# Editing an antibody against a bacterial DUF3658 protein

The target is a bacterial DUF3658 domain-containing protein: MTTSEIDDSILSVLGERWKKVARVVVEVAQRTGGTSASQSDNYETISQRIEALVGDGRLEAQGNIKNWRFSEVRRSESGHYKSSQ

The starting antibody Fv, numbered sequentially along each chain, is: VH: QVQLQESGPGLVKPSETLSLTCTVSGFSSSDDSVSWIRQPPGKGLEWIGYILPGGATVFHSPLKSRVTISVDTSKNQFSLKLSSVTAADTAVYYCAKSQSLESEDSRHEYETYYWGQGTLVTVSS VL: DIQMTQSPSSLSASVGDRVTITCRASENINNELAWYQQKQGKAPKLLLYAADNLADGVPSRFSGSGSGTDYTLTISSLQPEDFATYFCQHDDFLGQTFGQGTKLEIK

Structure prediction before any mutation:
């Protein structure tokens, strides 16, 4: 799975409402064909992409995003990240 | 209205597989997660695991090697299998549907659960 | 993993008493804590979620407080129907952890 495919999956499960990062991680792992080979490593990979999308302004976070089991995210309003157009 | 009903054999022999079914109504098995929780007689609650819409599972680590949780969406049925049982696996087994509640202040979602009535499984020779 | 420690394990009180039950988490759980009541022979019933939010249909004599690692359930004026076992519960979506329970007996 590419970084872009992971990012698209993260964005696809989020909207305007806050959602627990742990739930996003489990849902995205399911959608990206996550076999059970290393479930915890797969979760960490996805959580790092969520952190990157927060840093990029595509997502808003509350709580401590580096402790993702206790954090929530949602999509940013359109004026907070670079638009493709 | 939401209803969950556990069913299965009340008696299982040691070393065999405990197999339970949770039949649900008032929600679609394709829409919500279901958890399994057990309670040994006179003791506290122990989480077993859950299954998400789409089939992903998460299990309590000490039980993970012995547990299978699955769903048959055509029947609105969830299943629990626990292999290699001993007397320590005697408990009331519950299935529970997720219920996300928001706090007034922050609109955070909190996971709570709507529980079935439970079924006792005894592991005995 | 997070552990939930409840105290006391049992307690006797009279109708009308104020009762408190405490739950301590092994680390900060950021108010991600629920309280459940379980009457004998029945499934647990949600009382409070998010530490201090009263669930629908639950009498106002029940309240919750606390933050961080320490949480309290209070019954302001104990009623005969409050005889039950009470559990705290934390759910971080990767697992559920329950306190060992507090059995409340009415004198």
């Amino acid at each position: 799975m590419t970084t872009s495919e992971i990012d698209d999956s993260i964005l696809s499960v989020l909207g305007e409402r806050w959602k627990k990062v742990a739930r996003v991680v489990v849902e995205v792992a399911q959608r990206t064909g996550g076999t059970s080979a290393s479930q915890s490593d797969n979760y960490e990979t996805i959580s790092q992409r969520i952190e990157a999308l927060v840093g990029d302004g595509r997502l808003e976070a509350q709580g401590n995003i580096k402790n993702w089991r206790f954090s929530e995210v949602r999509r940013s309003e359109s004026g907070h990240y670079k638009s493709s157009q | 209205q939401v209803q969950l009903q556990e069913s299965g054999p009340g008696l299982v022999k040691p070393s065999e597989t405990l197999s339970l079914t949770c039949t649900v109504s008032g929600f679609s098995s394709s829409d919500d997660s279901v958890s399994w929780i057990r309670q040994p007689p006179g003791k506290g609650l122990e989480w077993i695991g859950y299954i998400l819409p789409g089939g992903a599972t998460v299990f309590h680590s000490p039980l993970k090697s012995r547990v299978t949780i699955s769903v048959d969406t055509s029947k609105n049925q969830f299943s629990l299998k626990l292999s290699s049982v001993t007397a320590a696996d005697t408990a009331v087994y519950y299935c529970a549907k997720s219920q996300s509640l928001e706090s007034e202040d922050s609109r955070h979602e909190y996971e709570t659960y709507y529980w079935g009535q439970g079924t006792l499984v005894t592991v005995s020779s | 993993d997070i552990q939930m420690t409840q105290s006391p394990s049992s307690l006797s009180a009279s109708v009308g008493d104020r009762v408190t039950i405490t739950c301590r988490a092994s680390e900060n759980i950021n108010n991600e804590l629920a309280w459940y009541q379980q009457k004998q022979g029945k499934a647990p019933k949600l009382l409070l979620y998010a530490a201090d939010n009263l669930a629908d249909g639950v009498p106002s004599r029940f309240s919750g407080s606390g933050s961080g690692t320490d949480y309290t359930l209070t019954i302001s004026s104990l009623q005969p129907e409050d005889f039950a076992t009470y559990f705290c519960q934390h759910d971080d979506f990767l697992g559920q952890t329950f306190g060992q329970g507090t059995k409340l007996e009415i004198k």

All structures here are modeled, and the effects on binding are estimates that no experiment has tested.

## Light-chain CDR3 and the heavy-chain loops

What happens when heavy-chain G54Y is paired with light-chain F93V? G54 only grazes target Q30, while F93 rests against target A22, R23 and V26 on a helix. Predicted binding is reduced. The tyrosine reaches target V13, E27 and R31, but the shorter valine loses R23, which may cost more than the tyrosine adds.

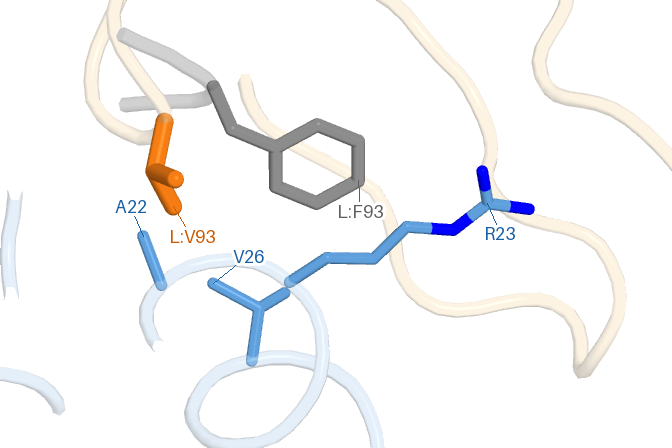
Light-chain F93V, with the old side chain in gray, the new one in orange, and target A22, R23 and V26 in blue. The close-ups each come from a single predicted structure, whose polar contacts are dashed; the text goes by what most predictions agree on, which may be fewer bonds.

How about heavy-chain V58F with light-chain D92R? V58, in CDR2, touches target V26, and D92 forms a salt bridge with target R69. This mutant is predicted to bind more weakly. Its placement is too uncertain to read contacts from, though an arginine facing R69 could be repelled, and phenylalanine may crowd V26.

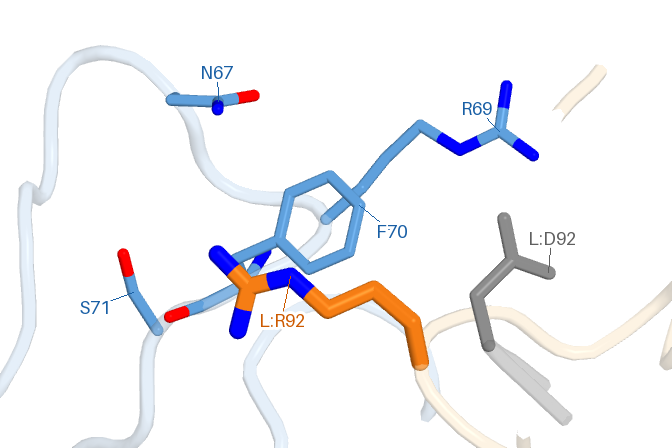
Light-chain D92R, laid onto the earlier design's pose, near target N67, R69, F70 and S71.

What do two added acids, heavy-chain Q99E and light-chain F93D, do? Q99, in CDR3, has no lasting target contact, and F93 lies on the helix. Predicted binding is essentially unchanged. E99 stays unengaged, while D93 gives up target V26 and forms salt bridges with K20 and R23. Charge pairing may roughly repay the lost packing.

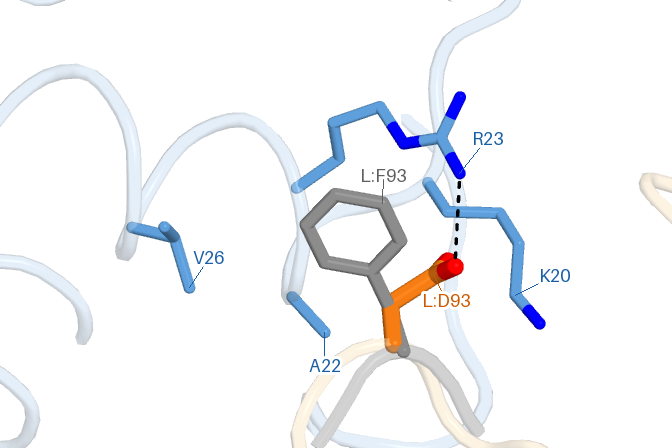
Light-chain F93D beside target K20, A22, R23 and V26.

Does heavy-chain G54Y behave differently alongside light-chain N28E in CDR1? G54 and N28 merely brush target Q30 and F70, respectively. Predicted binding holds about level, so the starting design remains the running best. Both new side chains stay peripheral, and the tyrosine does not repeat its earlier packing, suggesting that it has no settled site.

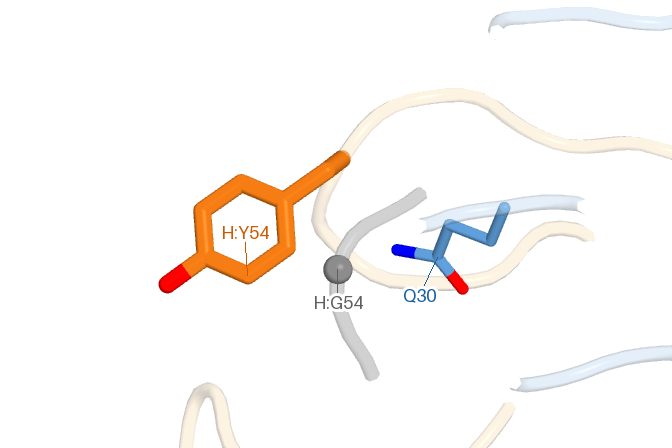
Heavy-chain G54Y near target Q30.

## The CDR1 and CDR3 loops and their neighbors

What comes of heavy-chain V34W/S106G? V34, in CDR1, makes no consistent target contact, and S106, in CDR3, skims target W18 and Q62. Predicted binding is improved, and this mutant becomes the running best. Neither new residue touches much, but elsewhere heavy-chain S30 and T57 gain backbone hydrogen bonds to target R23 and Q30, respectively. A bulky tryptophan and a flexible glycine may let the loops settle differently, though their effects cannot be separated.

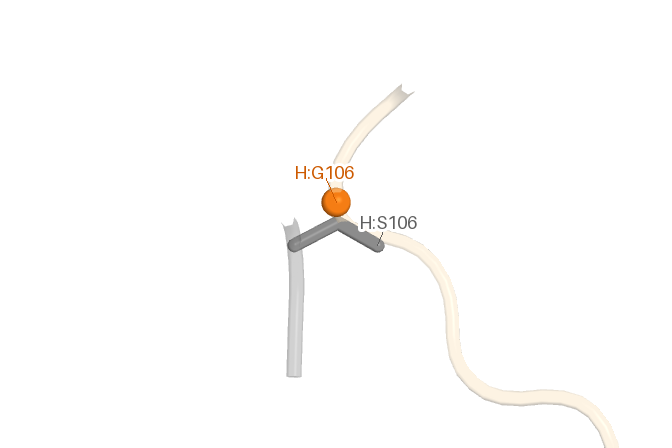
Heavy-chain S106G, with no target residue close enough to be drawn.

How does the interface take the aromatic rings of heavy-chain L52Y and light-chain L94F? L52 now lies against target R23 and E27, and L94 against Y43 and R69. The prediction is weaker binding. Both rings reach target V26, and F94 trades R69 for W68, but the antibody shifts and heavy-chain S30 loses its bond to R23. The bulk may force a poorer fit, despite new backbone bonds from heavy-chain CDR3.

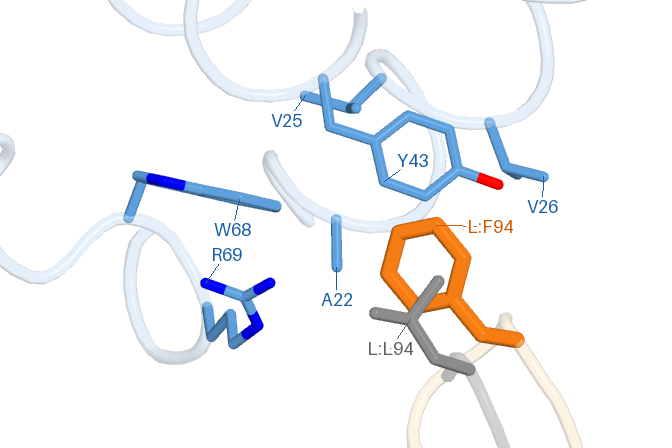
Light-chain L94F among target A22, V26, Y43, W68 and R69.

What if light-chain F93D comes with heavy-chain D31Q? F93 covers target A22 and R23, and D31 has a backbone hydrogen bond to R23. Predicted binding stays about the same, and neither edit is kept. D93 again pairs with target K20 and R23, perhaps offsetting the bonds to R23 lost at heavy-chain positions 30 and 31.

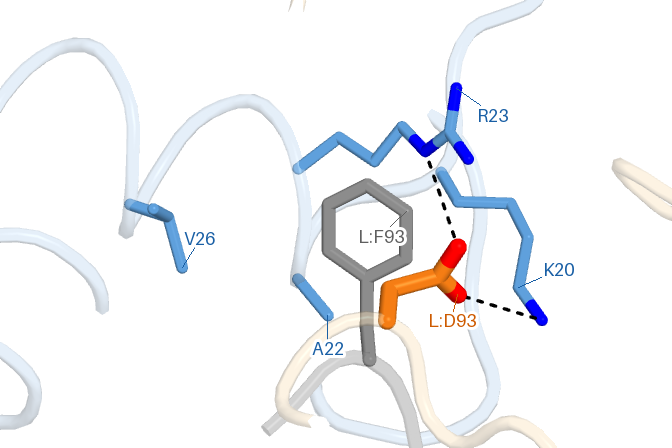
Light-chain F93D with target K20, A22, R23 and V26.

What follows from reversing charges with heavy-chain D32K and light-chain E32K? The aspartate makes a backbone hydrogen bond to target R23, while the glutamate forms a salt bridge with K20 and touches F70. Predicted binding is reduced. Neither lysine keeps those contacts, probably because positive side chains are poor partners for this basic patch.

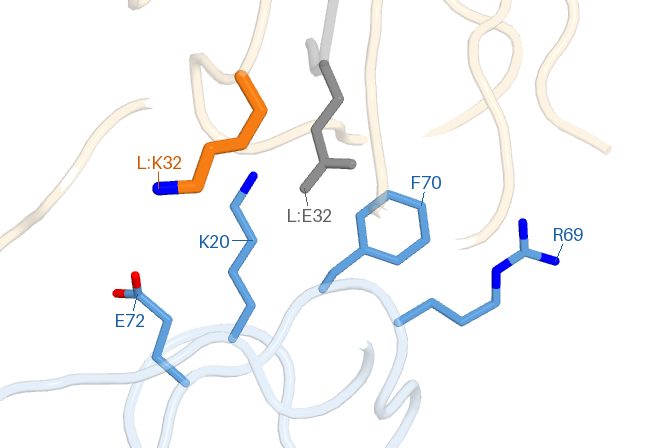
Light-chain E32K near target K20, R69, F70 and E72.

How does heavy-chain S33Q/H108N fare? S33 has no regular target partner, while H108 leans on target W18 and makes a backbone hydrogen bond to E72. The mutant is predicted to bind more tightly and becomes the running best. N108 keeps the E72 bond and adds one to the backbone of W18, where a compact amide may fit better than a ring. Q33 remains unengaged, although it could contribute indirectly.

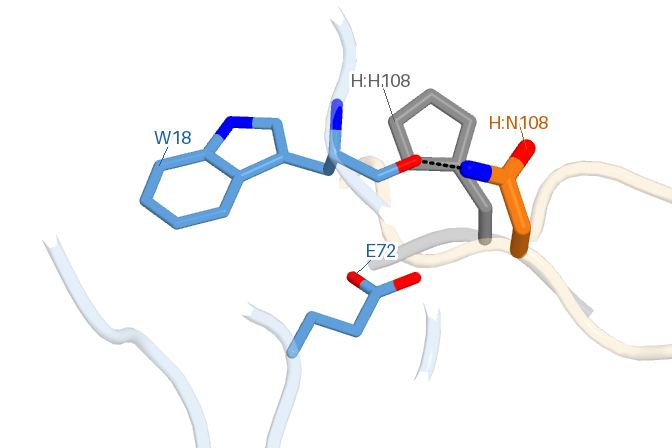
Heavy-chain H108N beside target W18 and E72.

And heavy-chain Y110I/E111K, further along CDR3? Y110 rests on target K20, and E111 no longer holds its original salt bridge with R23. Predicted binding improves, making this the running best. Neither new residue contacts the target steadily, so the cause is unclear. The effect may be indirect: heavy-chain R107 no longer sits close to the like-charged target K20, and heavy-chain A56 gains packing on V26.

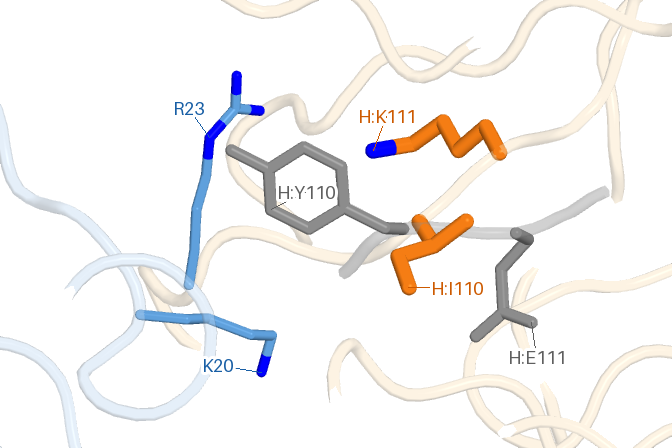
Heavy-chain Y110I/E111K near target K20 and R23.

## Heavy-chain CDR2 and the light-chain contacts

What is the effect of heavy-chain G55P with light-chain N30S? G55 lies at the fringe of target Q30, and N30 sits against F70. Predicted binding falls sharply. Those contacts persist, but heavy-chain D31 and D32 lose their backbone bonds to target R23, even as D31 gains a salt bridge to it. Proline may restrict a turn that needs glycine's freedom, though the serine could share the blame.

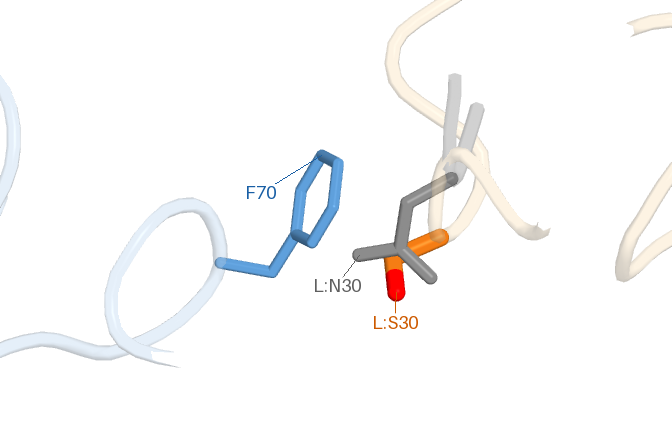
Light-chain N30S beside target F70.

Where does heavy-chain G54S with light-chain F93D lead? G54 hardly reaches target Q30, while F93 now spans K20, A22 and R23. This mutant is predicted to bind more weakly. D93 makes its familiar salt bridges, but heavy-chain D32 loses its bond to target R23, and heavy-chain N108 its bonds to W18 and K20. Since F93D appeared tolerable earlier, the serine or the changed background may be responsible.

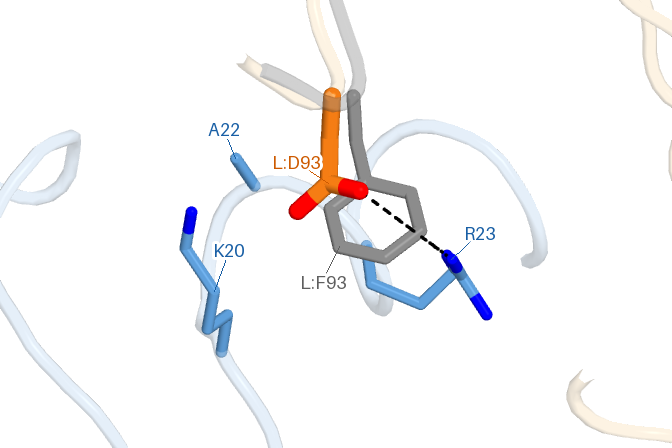
Light-chain F93D facing target K20, A22 and R23.

What does enlarging two CDR2 residues through heavy-chain G54H/A56L do? G54 brushes target Q30, and A56 fits against V26 and Q30. Predicted binding is greatly reduced. H54 hydrogen-bonds to Q30 and L56 keeps V26, but the antibody moves, and heavy-chain S30, D31 and D32 all lose their backbone bonds to target R23. The loop probably lacks room for both larger side chains.

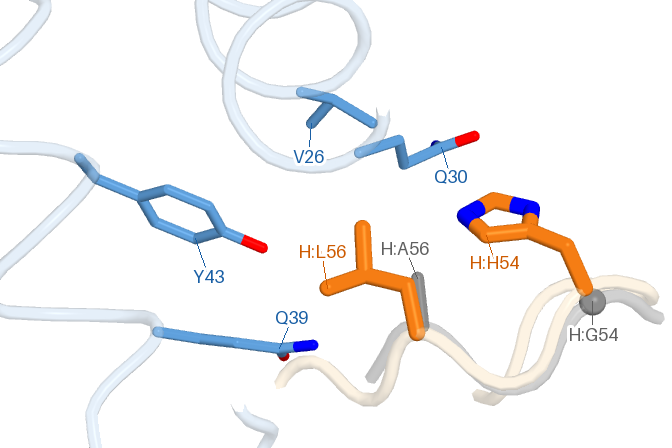
Heavy-chain G54H/A56L near target V26, Q30, Q39 and Y43, with the old binder laid onto the new pose.

What about charges in place of hydrophobic residues, with heavy-chain L52K and light-chain F93D? L52 contacts target R23 and E27, and F93 contacts K20, A22 and R23. Much weaker binding is predicted. D93 pairs with R23, but K52 brings a positive charge next to that same arginine, and the heavy-chain CDR1 backbone bonds to it disappear. Repulsion is a plausible cause, as the other F93D mutants fare less badly.

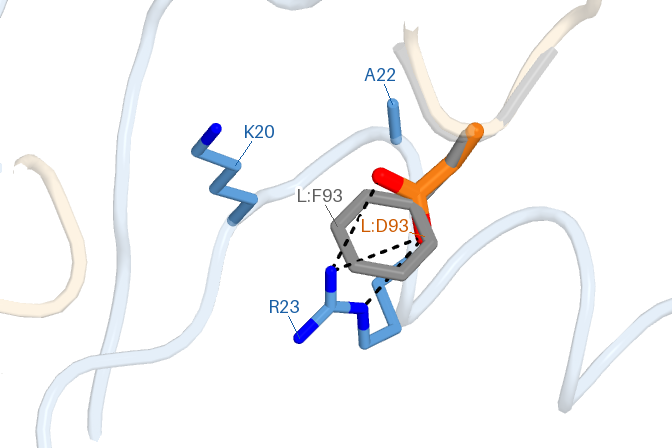
Light-chain F93D next to target K20, A22 and R23.

How does light-chain N30P/F93W compare? N30 touches target F70, and F93 lies across K20, A22 and R23. Predicted binding is reduced. P30 keeps F70, but W93 loses K20, and heavy-chain CDR1 again loses its backbone bonds to R23. The larger ring may disturb that arginine, or the proline may reshape its own loop.

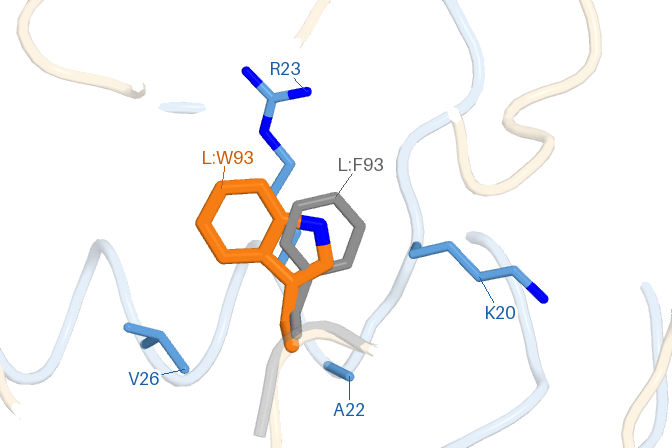
Light-chain F93W beside target K20, A22, R23 and V26.

Do the conservative edits heavy-chain L52I and light-chain F93Y make a difference? Both original residues touch target R23, with L52 also on E27 and F93 on K20 and A22. The mutant is predicted to bind more weakly. The replacements keep the same partners, yet heavy-chain D32 loses its bond to R23, and heavy-chain E109 its salt bridge with K20. Small changes of shape may unsettle nearby polar contacts.

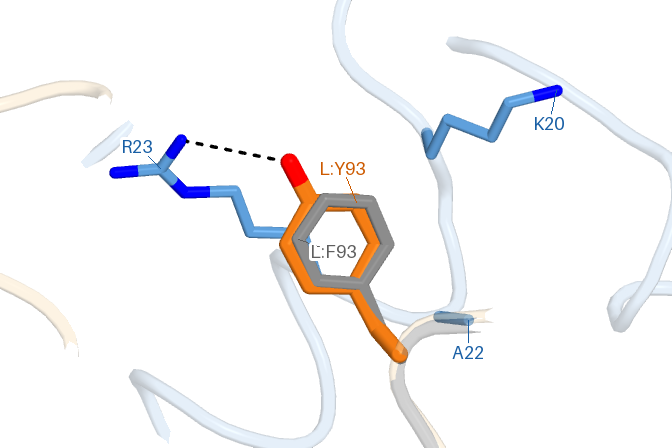
Light-chain F93Y beside target K20, A22 and R23.

## The interface as a whole

The best design carries heavy-chain S33Q/V34W/S106G/H108N/Y110I/E111K and the original light chain. It is predicted to bind far more tightly than the start, with moderate confidence in the modeled interface.

Its sequence is: VH: QVQLQESGPGLVKPSETLSLTCTVSGFSSSDDQWSWIRQPPGKGLEWIGYILPGGATVFHSPLKSRVTISVDTSKNQFSLKLSSVTAADTAVYYCAKSQSLESEDGRNEIKTYYWGQGTLVTVSS VL: DIQMTQSPSSLSASVGDRVTITCRASENINNELAWYQQKQGKAPKLLLYAADNLADGVPSRFSGSGSGTDYTLTISSLQPEDFATYFCQHDDFLGQTFGQGTKLEIK

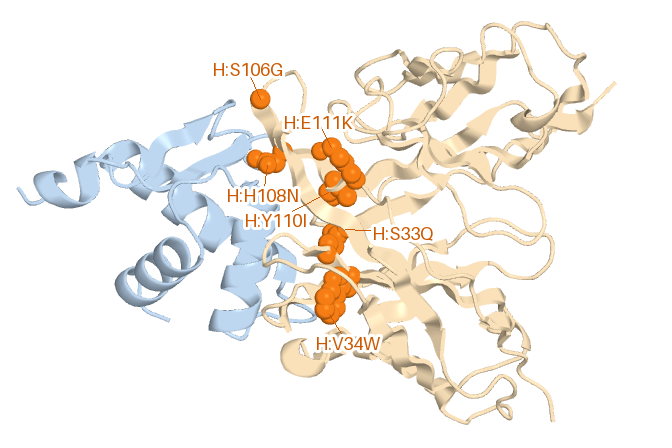
The final complex, with the target in pale blue, the binder in pale orange and the side chains that differ from the start as orange spheres.

The predictions favor a binder that surrounds target R23 and its helix. That means backbone hydrogen bonds from heavy-chain S30, D31 and D32, modest hydrophobic side chains at heavy-chain L52, A56 and V58, and a phenyl ring at light-chain F93, where aspartate is sometimes tolerated. Light-chain L94 supplies aliphatic packing against target Y43 and W68.

They also favor acids opposite the target's basic residues: heavy-chain D31 for R17, heavy-chain E109 and light-chain E32 for K20, and light-chain D92 for R69. In heavy-chain CDR3, the preferred design has glycine at 106 by target Q62 and a small amide at 108 by W18 and E72.

Because the edits come in pairs, warnings about single positions are inferences. Still, the predictions argue against positive charges facing target K20, R23 or R69, against proline or added bulk at heavy-chain positions 52, 55, 56 and 58, and against gaining a local contact at the expense of the backbone bonds to R23.